The site on this Enterococcus DUF5082 domain-containing protein poses a problem of mixed chemistry: a binder must cover a long helical surface where aliphatic and aromatic side chains lie among acids and amides.

The target sequence is: MWGGYQFDKAGNIISRSKGNAQLAQHEANKEIERLTTLRKKMIQVNGGLSSAQEIFIDAMQAKAITTGYKHIIQTEIDGLTKWLKKEIENAHELWQHTKADAQRWGQHLSETEKITALAEGNVTEFSTVHQPVNEYETILTMLRNIQAELDQLLAQIKATIDQQVATDSELANYFS

The starting minibinder, of 63 residues, is: NKQTIKNIERLEKKIEDILKNESGKAFELAKDPLNTSLDFLKDLKKIVKSISGESDSKSLFDF

Structure prediction before any mutation:
């Protein structure tokens, strides 16, 4: 590993996906800073915050942080999904190129004889296309499943926060 | 919120088990997104505990 970056099988740097995650994290940090500024303005206008107002702003910050991390994870998985789809296309192109190269060397051979010669070197459509494509699709399915579980978890957290905020708002409204 | 933390820890364990038990060249490509998901879950767990800790001290916010 060079400079903390990982390389894929094609030599591409996966760190560009981390760069996209860092951009989405920056946007989440901007929302946290906006809510911090709002807290300061409310203190300035009201001369302080009540306990209910503190809990409300903390819940909004927690909601913004949770939403921000959802965007970060979605952006990272989306980037890797696009990269893996390109690798699937590259696998198909590699096989076509390999067959064309074999035709140059075996111009007096039938297509079956050319395919047989490649298979003796363990270069087949299965090894070149189907095996790596199946491995890539397995990874995509695994990552999509993890994303779905994360989405469910974040929806549960958001619903809990919204319910707590609504309950506190009713109580504060009732006693004000 | 105790349930939310349990759900986070369940998903952490699922990802850790995948990272521990799986191997292969294609799996090596998934290690980085999986480790990022673990880091996110750890941060999310800290956020939920912080909100719960603040709510416990004030008794108004429990999730």
């Amino acid at each position: 590993m060079w400079g903390g970056y990982q390389f894929d099988k094609a030599g591409n740097i996966i760190s560009r996906s981390k760069g996209n995650a860092q951009l989405a994290q920056h946007e989440a940090n901007k929302e946290i800073e906006r809510l911090t500024t709002l807290r300061k303005k409310m203190i300035q206008v009201n001369g302080g915050l009540s306990s209910a107002q503190e809990i409300f702003i903390d819940a909004m910050q927690a909601k913004a942080i949770t939403t921000g991390y959802k965007h970060i994870i979605q952006t990272e998985i989306d980037g890797l999904t696009k990269w893996l789809k390109k690798e699937i296309e590259n696998a198909h192109e590699l096989w076509q190129h390999t067959k064309a190269d074999a035709q140059r060397w075996g111009q007096h051979l039938s297509e079956t004889e050319k395919i047989t010669a490649l298979a003796e070197g363990n270069v087949t459509e299965f090894s070149t296309v189907h095996q790596p494509v199946n491995e890539y699709e397995t990874i995509l399915t695994m990552l999509r499943n993890i994303q779905a579980e994360l989405d469910q978890l974040l929806a549960q957290i958001k619903a809990t926060i919204d319910q707590q905020v609504a309950t506190d708002s009713e109580l504060a409204n009732y006693f004000s | 919120n105790k349930q939310t933390i349990k759900n986070i820890e369940r998903l952490e364990k699922k990802i850790e088990d995948i990272l521990k038990n799986e191997s292969g060249k294609a799996f090596e490509l998934a290690k980085d997104p999986l480790n990022t998901s673990l880091d996110f879950l750890k941060d999310l767990k800290k956020i939920v505990k912080s909100i719960s800790g603040e709510s416990d001290s004030k008794s108004l916010f429990d999730f």

The binder lays two helices against the site. Each mutant is made from, and compared with, the best design so far, called the incumbent. All structures and effects on binding are a computational model's presumably reasonable estimates, and none is measured.

Ile51→Phe, placed in the starting design, seems favorable to predicted binding. Ile51, in the binder's second helix, has no steady partner, whereas the phenylalanine lies against target Asp58, Ala59, Ala62, Ile161 and Gln164. The ring probably fills space beside the small alanines that isoleucine cannot reach. This mutant becomes the incumbent.

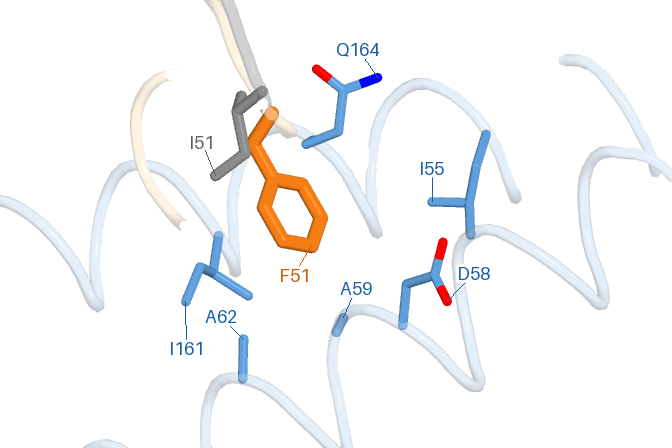
Ile51→Phe near target Asp58, Ala59, Ala62, Ile161 and Gln164, with the old binder laid onto the new pose, the old side chain gray, the new one orange and target residues blue. In every panel, a dashed line is a polar contact in that particular model; the text counts only contacts that most of the models share.

With Asp32→Pro, the binder is predicted to grip the target about as well as before. The second-helix aspartate only grazes target Arg16 and Glu76, while proline rests on Arg16 and the binder's neighboring Pro33 meets Glu76. These added contacts bring no clear benefit, and the incumbent stays.

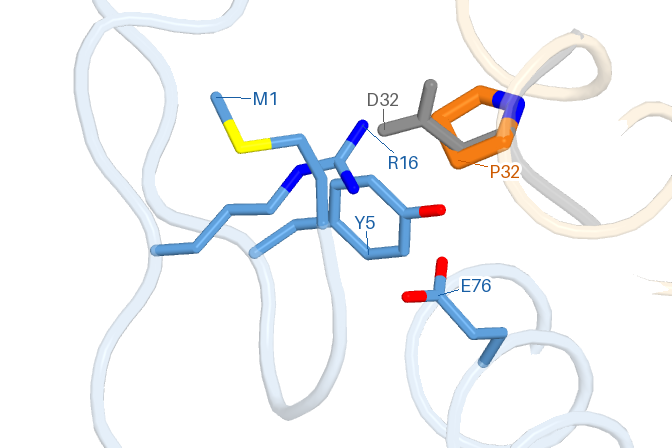
Asp32→Pro with target Tyr5, Arg16 and Glu76.

Mutant Thr4→Ile/Ala30→Leu is computed to be strongly affinity-lowering. Binder Thr4, in the first helix, brushes target Leu153, Gln156 and Ile157, and Ala30, in the second, sits against target Leu143. The mutant yields no reliable bound structure and is dropped. Leucine may overfill the alanine's space, but the two replacements are not tested separately.

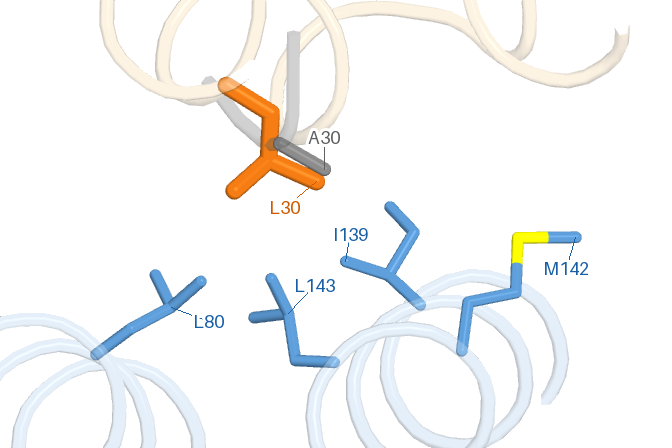
Ala30→Leu with target Leu80, Ile139, Met142 and Leu143.

Phe51→His, placed in the incumbent, appears highly unfavorable to modelled binding. Of the phenylalanine's contacts, histidine keeps only a faint touch on target Asp58. The binder shifts, and its Ile47 leaves target Ala62. A smaller, more polar ring apparently cannot substitute on this largely nonpolar patch, so Phe51 is kept.

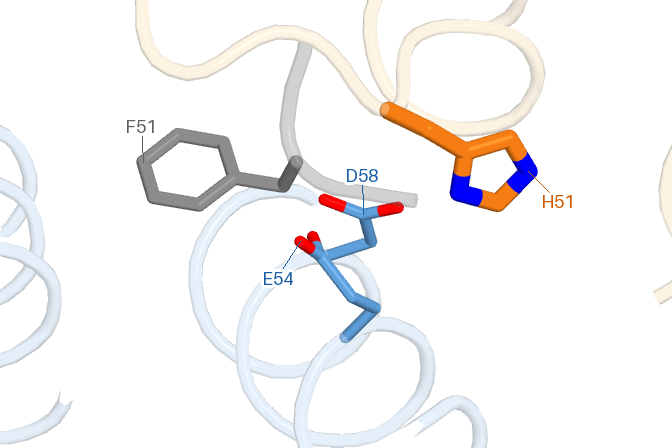
Phe51→His with target Glu54 and Asp58, the old binder laid onto the new pose.

With Lys58→Gln, the expected grip on the target is about the same. Neither side chain at this binder loop position holds a steady target contact, which may be why removing the charge matters little. The incumbent is unchanged.

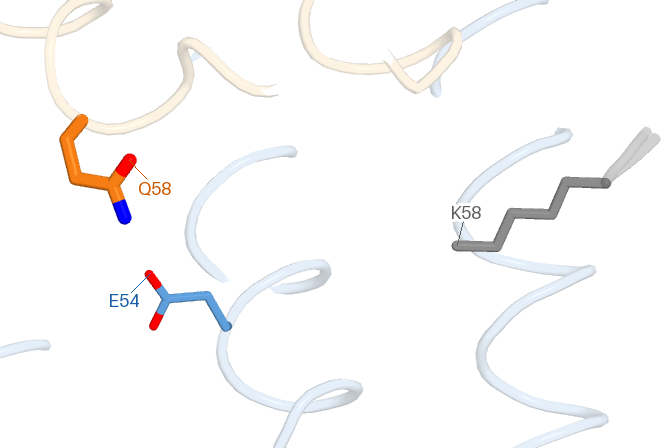
Lys58→Gln with target Glu54, the old binder laid onto the new pose.

Mutant Ile18→Trp/Lys25→Glu is predicted to be affinity-lowering. In the first helix, tryptophan keeps the isoleucine's contact with target Met142 and adds target Ile146. In the second, glutamate gives up the lysine's marginal contact with target Asn12. The contacts do not clearly explain the decline or assign it to either replacement, and neither is carried forward.

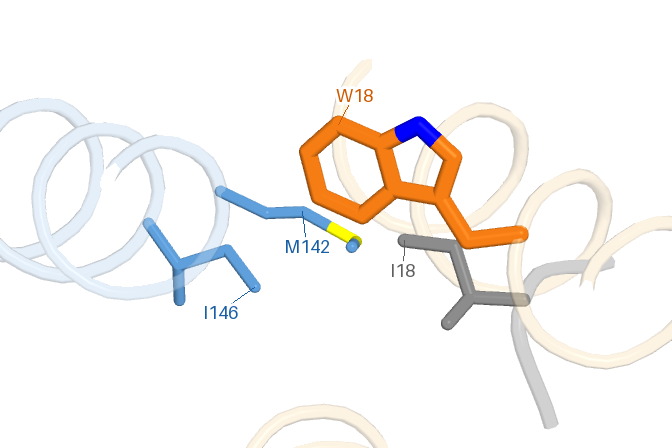
Ile18→Trp with target Met142 and Ile146.

It seems that Lys14→Asn/Thr36→Tyr is very unfavorable to computed binding. In the incumbent, Lys14 lies along target Ile146 and forms a salt bridge with target Glu149, while Thr36 touches target Ile73 and hydrogen-bonds to target Glu76. The mutant cannot be placed on the target with confidence and is set aside. Loss of the charge pair, the tyrosine's bulk, or both could be responsible.

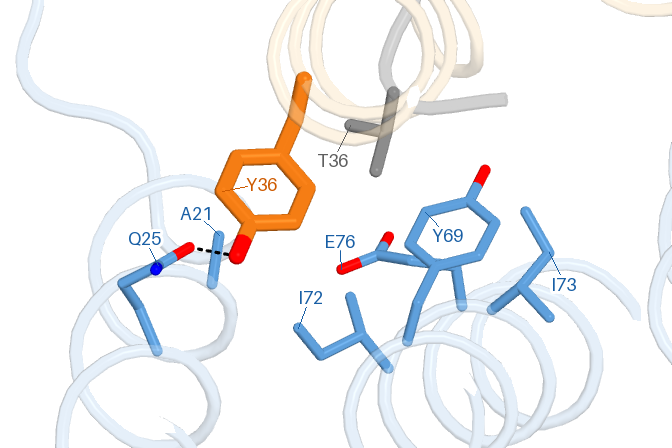
Thr36→Tyr with target Tyr69, Ile72, Ile73 and Glu76.

With Thr36→Trp alone, the binder is modelled as gripping the target far worse. Tryptophan exchanges the threonine's contact with target Ile73 and hydrogen bond to Glu76 for a contact with target Ile72, and binder Asp43 no longer rests on target Tyr69. The indole is probably too large for this part of the second helix. Thr36 remains.

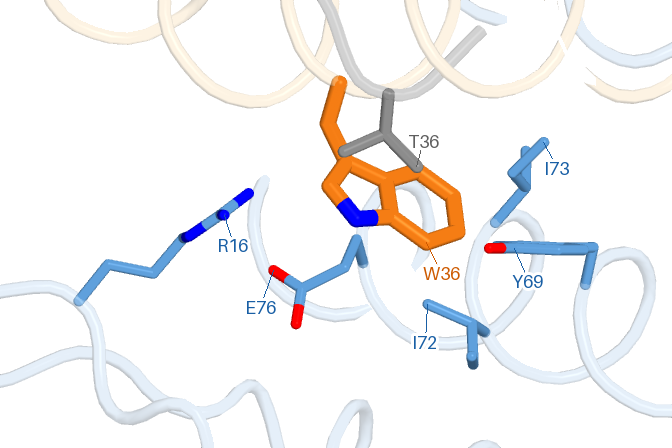
Thr36→Trp with target Tyr69, Ile72, Ile73 and Glu76.

Mutant Asp32→Ile is classed as affinity-enhancing in the prediction. Where aspartate hardly reaches the target, isoleucine settles against its Tyr5, Arg16 and Glu76, and binder Pro33 gains target Ile77. Removing an acid near Glu76 may help, but proline does that too without benefit, so the isoleucine's broader nonpolar packing is the likelier cause. This mutant becomes the incumbent.

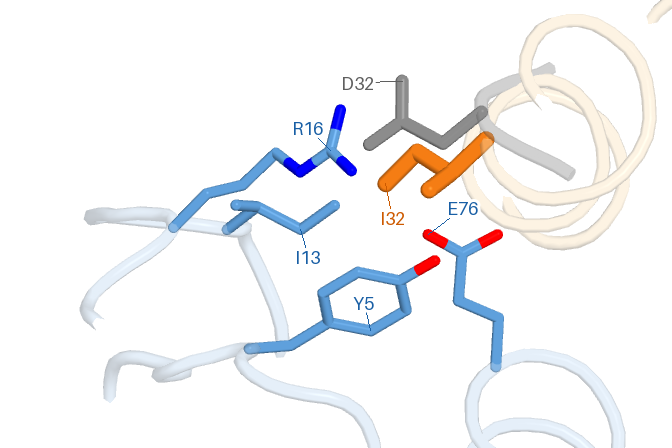
Asp32→Ile with target Tyr5, Ile13, Arg16 and Glu76.

Leu11→Lys, introduced into the incumbent, looks unfavorable to predicted binding. This first-helix leucine contacts target Glu149, Leu150 and Leu153. Lysine loses Leu150 and forms no salt bridge with Glu149, while binder Lys14 comes away from target Ile146. The position seems to suit a nonpolar side chain despite the nearby acid, and leucine is retained.

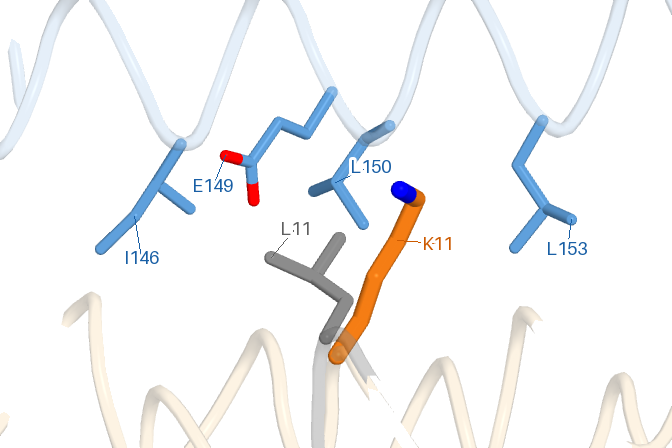
Leu11→Lys with target Ile146, Glu149, Leu150 and Leu153.

With Ser23→Met, the binder's computed grip is weaker. Serine, in the loop between the helices, skims target Glu135, and methionine finds no steady partner. Packing is redistributed elsewhere: for example, binder Ile18 gains target Ile146, while binder Leu11 loses target Leu153. The local contacts offer no clear explanation, and the mutant is not kept.

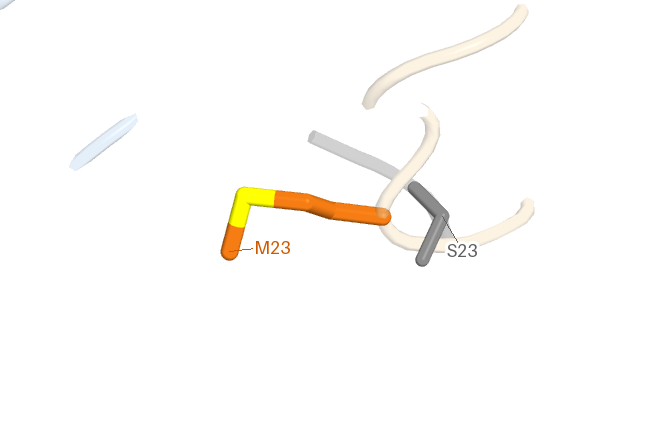
Ser23→Met, with no target residue close enough to be drawn.

Mutant Phe40→Gln is predicted to be roughly affinity-preserving. The second-helix phenylalanine spans target Thr66, Tyr69, Ile73, Leu150 and Leu154. Glutamine keeps only Tyr69 but adds a hydrogen bond to its backbone, which may offset the lost nonpolar packing. With no clear gain, the incumbent keeps Phe40.

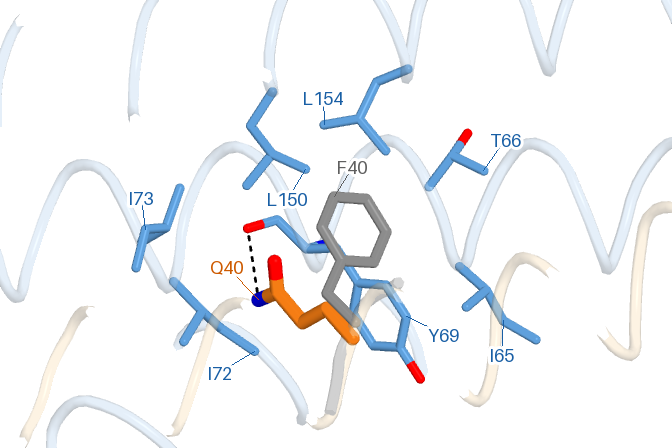
Phe40→Gln with target Thr66, Tyr69, Ile73, Leu150 and Leu154.

It appears that Phe27→Trp/Leu44→Gly is favorable to modelled binding. Both positions lie in the second helix. Tryptophan extends the phenylalanine's contact with target Met142 to target Glu135 and Ile139. Glycine surrenders the leucine's packing against target Leu154 and only grazes target Ile157, but binder Ile8 and Phe40 now reach Ile157, and binder Ser37 meets target Leu150. The larger ring, closer seating of the helices, or both may contribute, as neither replacement is isolated. The double mutant becomes the incumbent.

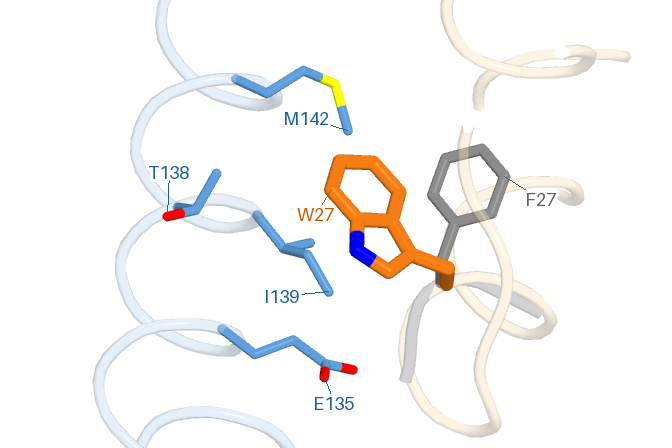
Phe27→Trp with target Glu135, Thr138, Ile139 and Met142.

With Leu41→Tyr, the binder is expected to grip the target much worse. This second-helix leucine rests on target Leu150, and the mutant gives no dependable complex from which to read new contacts. A longer, rigid side chain with a polar tip plausibly fits poorly here. The incumbent stands.

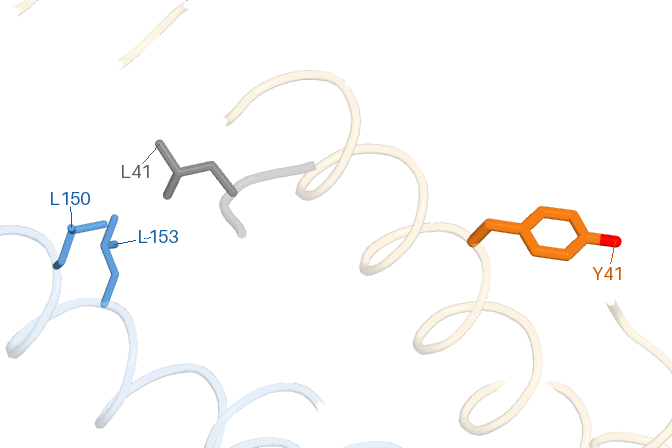
Leu41→Tyr with target Leu150 and Leu153, the mutant laid onto the earlier design's pose.

Mutant Leu41→Arg/Val48→Lys is computed to be severely affinity-lowering. Binder Leu41 and Val48 cover target Leu150 and Ile157, respectively, and the mutant's placement is again uncertain. Burying charges against these aliphatic residues is probably costly, although the share of each replacement is unknown. Neither is adopted.

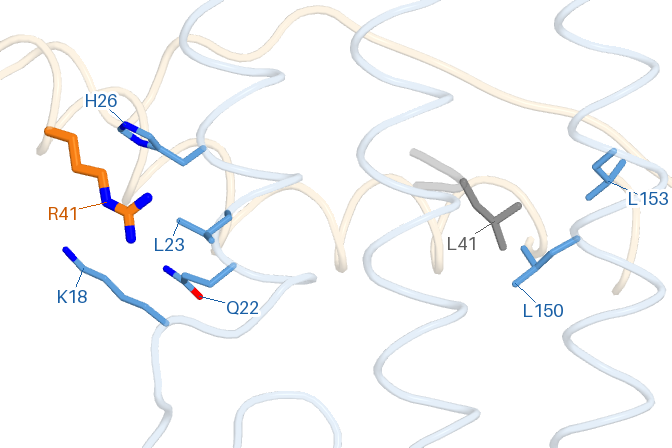
Leu41→Arg with target Leu23, His26, Leu150 and Leu153, the mutant laid onto the earlier design's pose.

Thr36→Ile, placed in the incumbent, seems inconsequential for predicted binding. Isoleucine loses the hydrogen bond to target Glu76 but keeps target Ile73 and adds target Asn20 and Ile72, while binder Asp39 gains a hydrogen bond to Asn20. Read alongside the tyrosine and tryptophan mutants, this suggests that a compact, branched shape matters more here than the hydroxyl. The incumbent keeps Thr36.

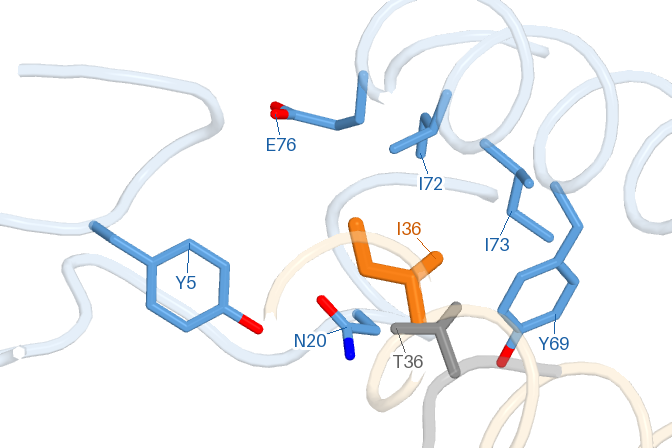
Thr36→Ile with target Asn20, Ile72, Ile73 and Glu76.

The best design in the series carries Phe27→Trp/Asp32→Ile/Leu44→Gly/Ile51→Phe. It ranks far above the start in the predictions, and its interface is modelled with confidence.

Its sequence is: NKQTIKNIERLEKKIEDILKNESGKAWELAKIPLNTSLDFLKDGKKIVKSFSGESDSKSLFDF

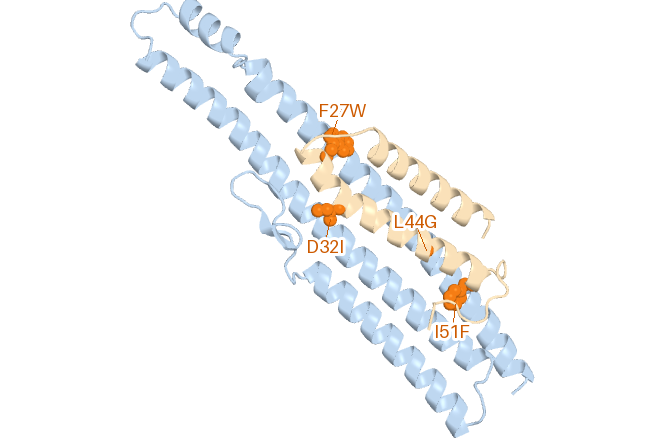
The whole final complex, with the target pale blue, the binder pale orange and the side chains that differ from the start as orange spheres.

The predictions favor a mostly nonpolar binding face, with side chains sized to each part of the target. On the binder's second helix, they favor a nonpolar ring at position 51, against target Ala59, Ala62 and Ile161, and a branched aliphatic residue at 32, beside target Tyr5 and Glu76. Binder Trp27, over target Ile139 and Met142, is supported together with Gly44. Binder position 36 suits compact threonine or isoleucine, 41 suits leucine, and 40 accepts phenylalanine or glutamine. On the first helix, Leu11 is preferred to lysine against target Leu150, while binder Lys14 and Asn7 make polar links to target Glu149 and Gln156, respectively.

The binder replacements to avoid, on these predictions, are histidine at 51, tryptophan at 36, tyrosine at 41, lysine at 11 and methionine at 23. Charges at 41 and 48, leucine at 30, tyrosine at 36, tryptophan at 18 and removal of Lys14 also warrant caution, although that evidence comes only from double mutants.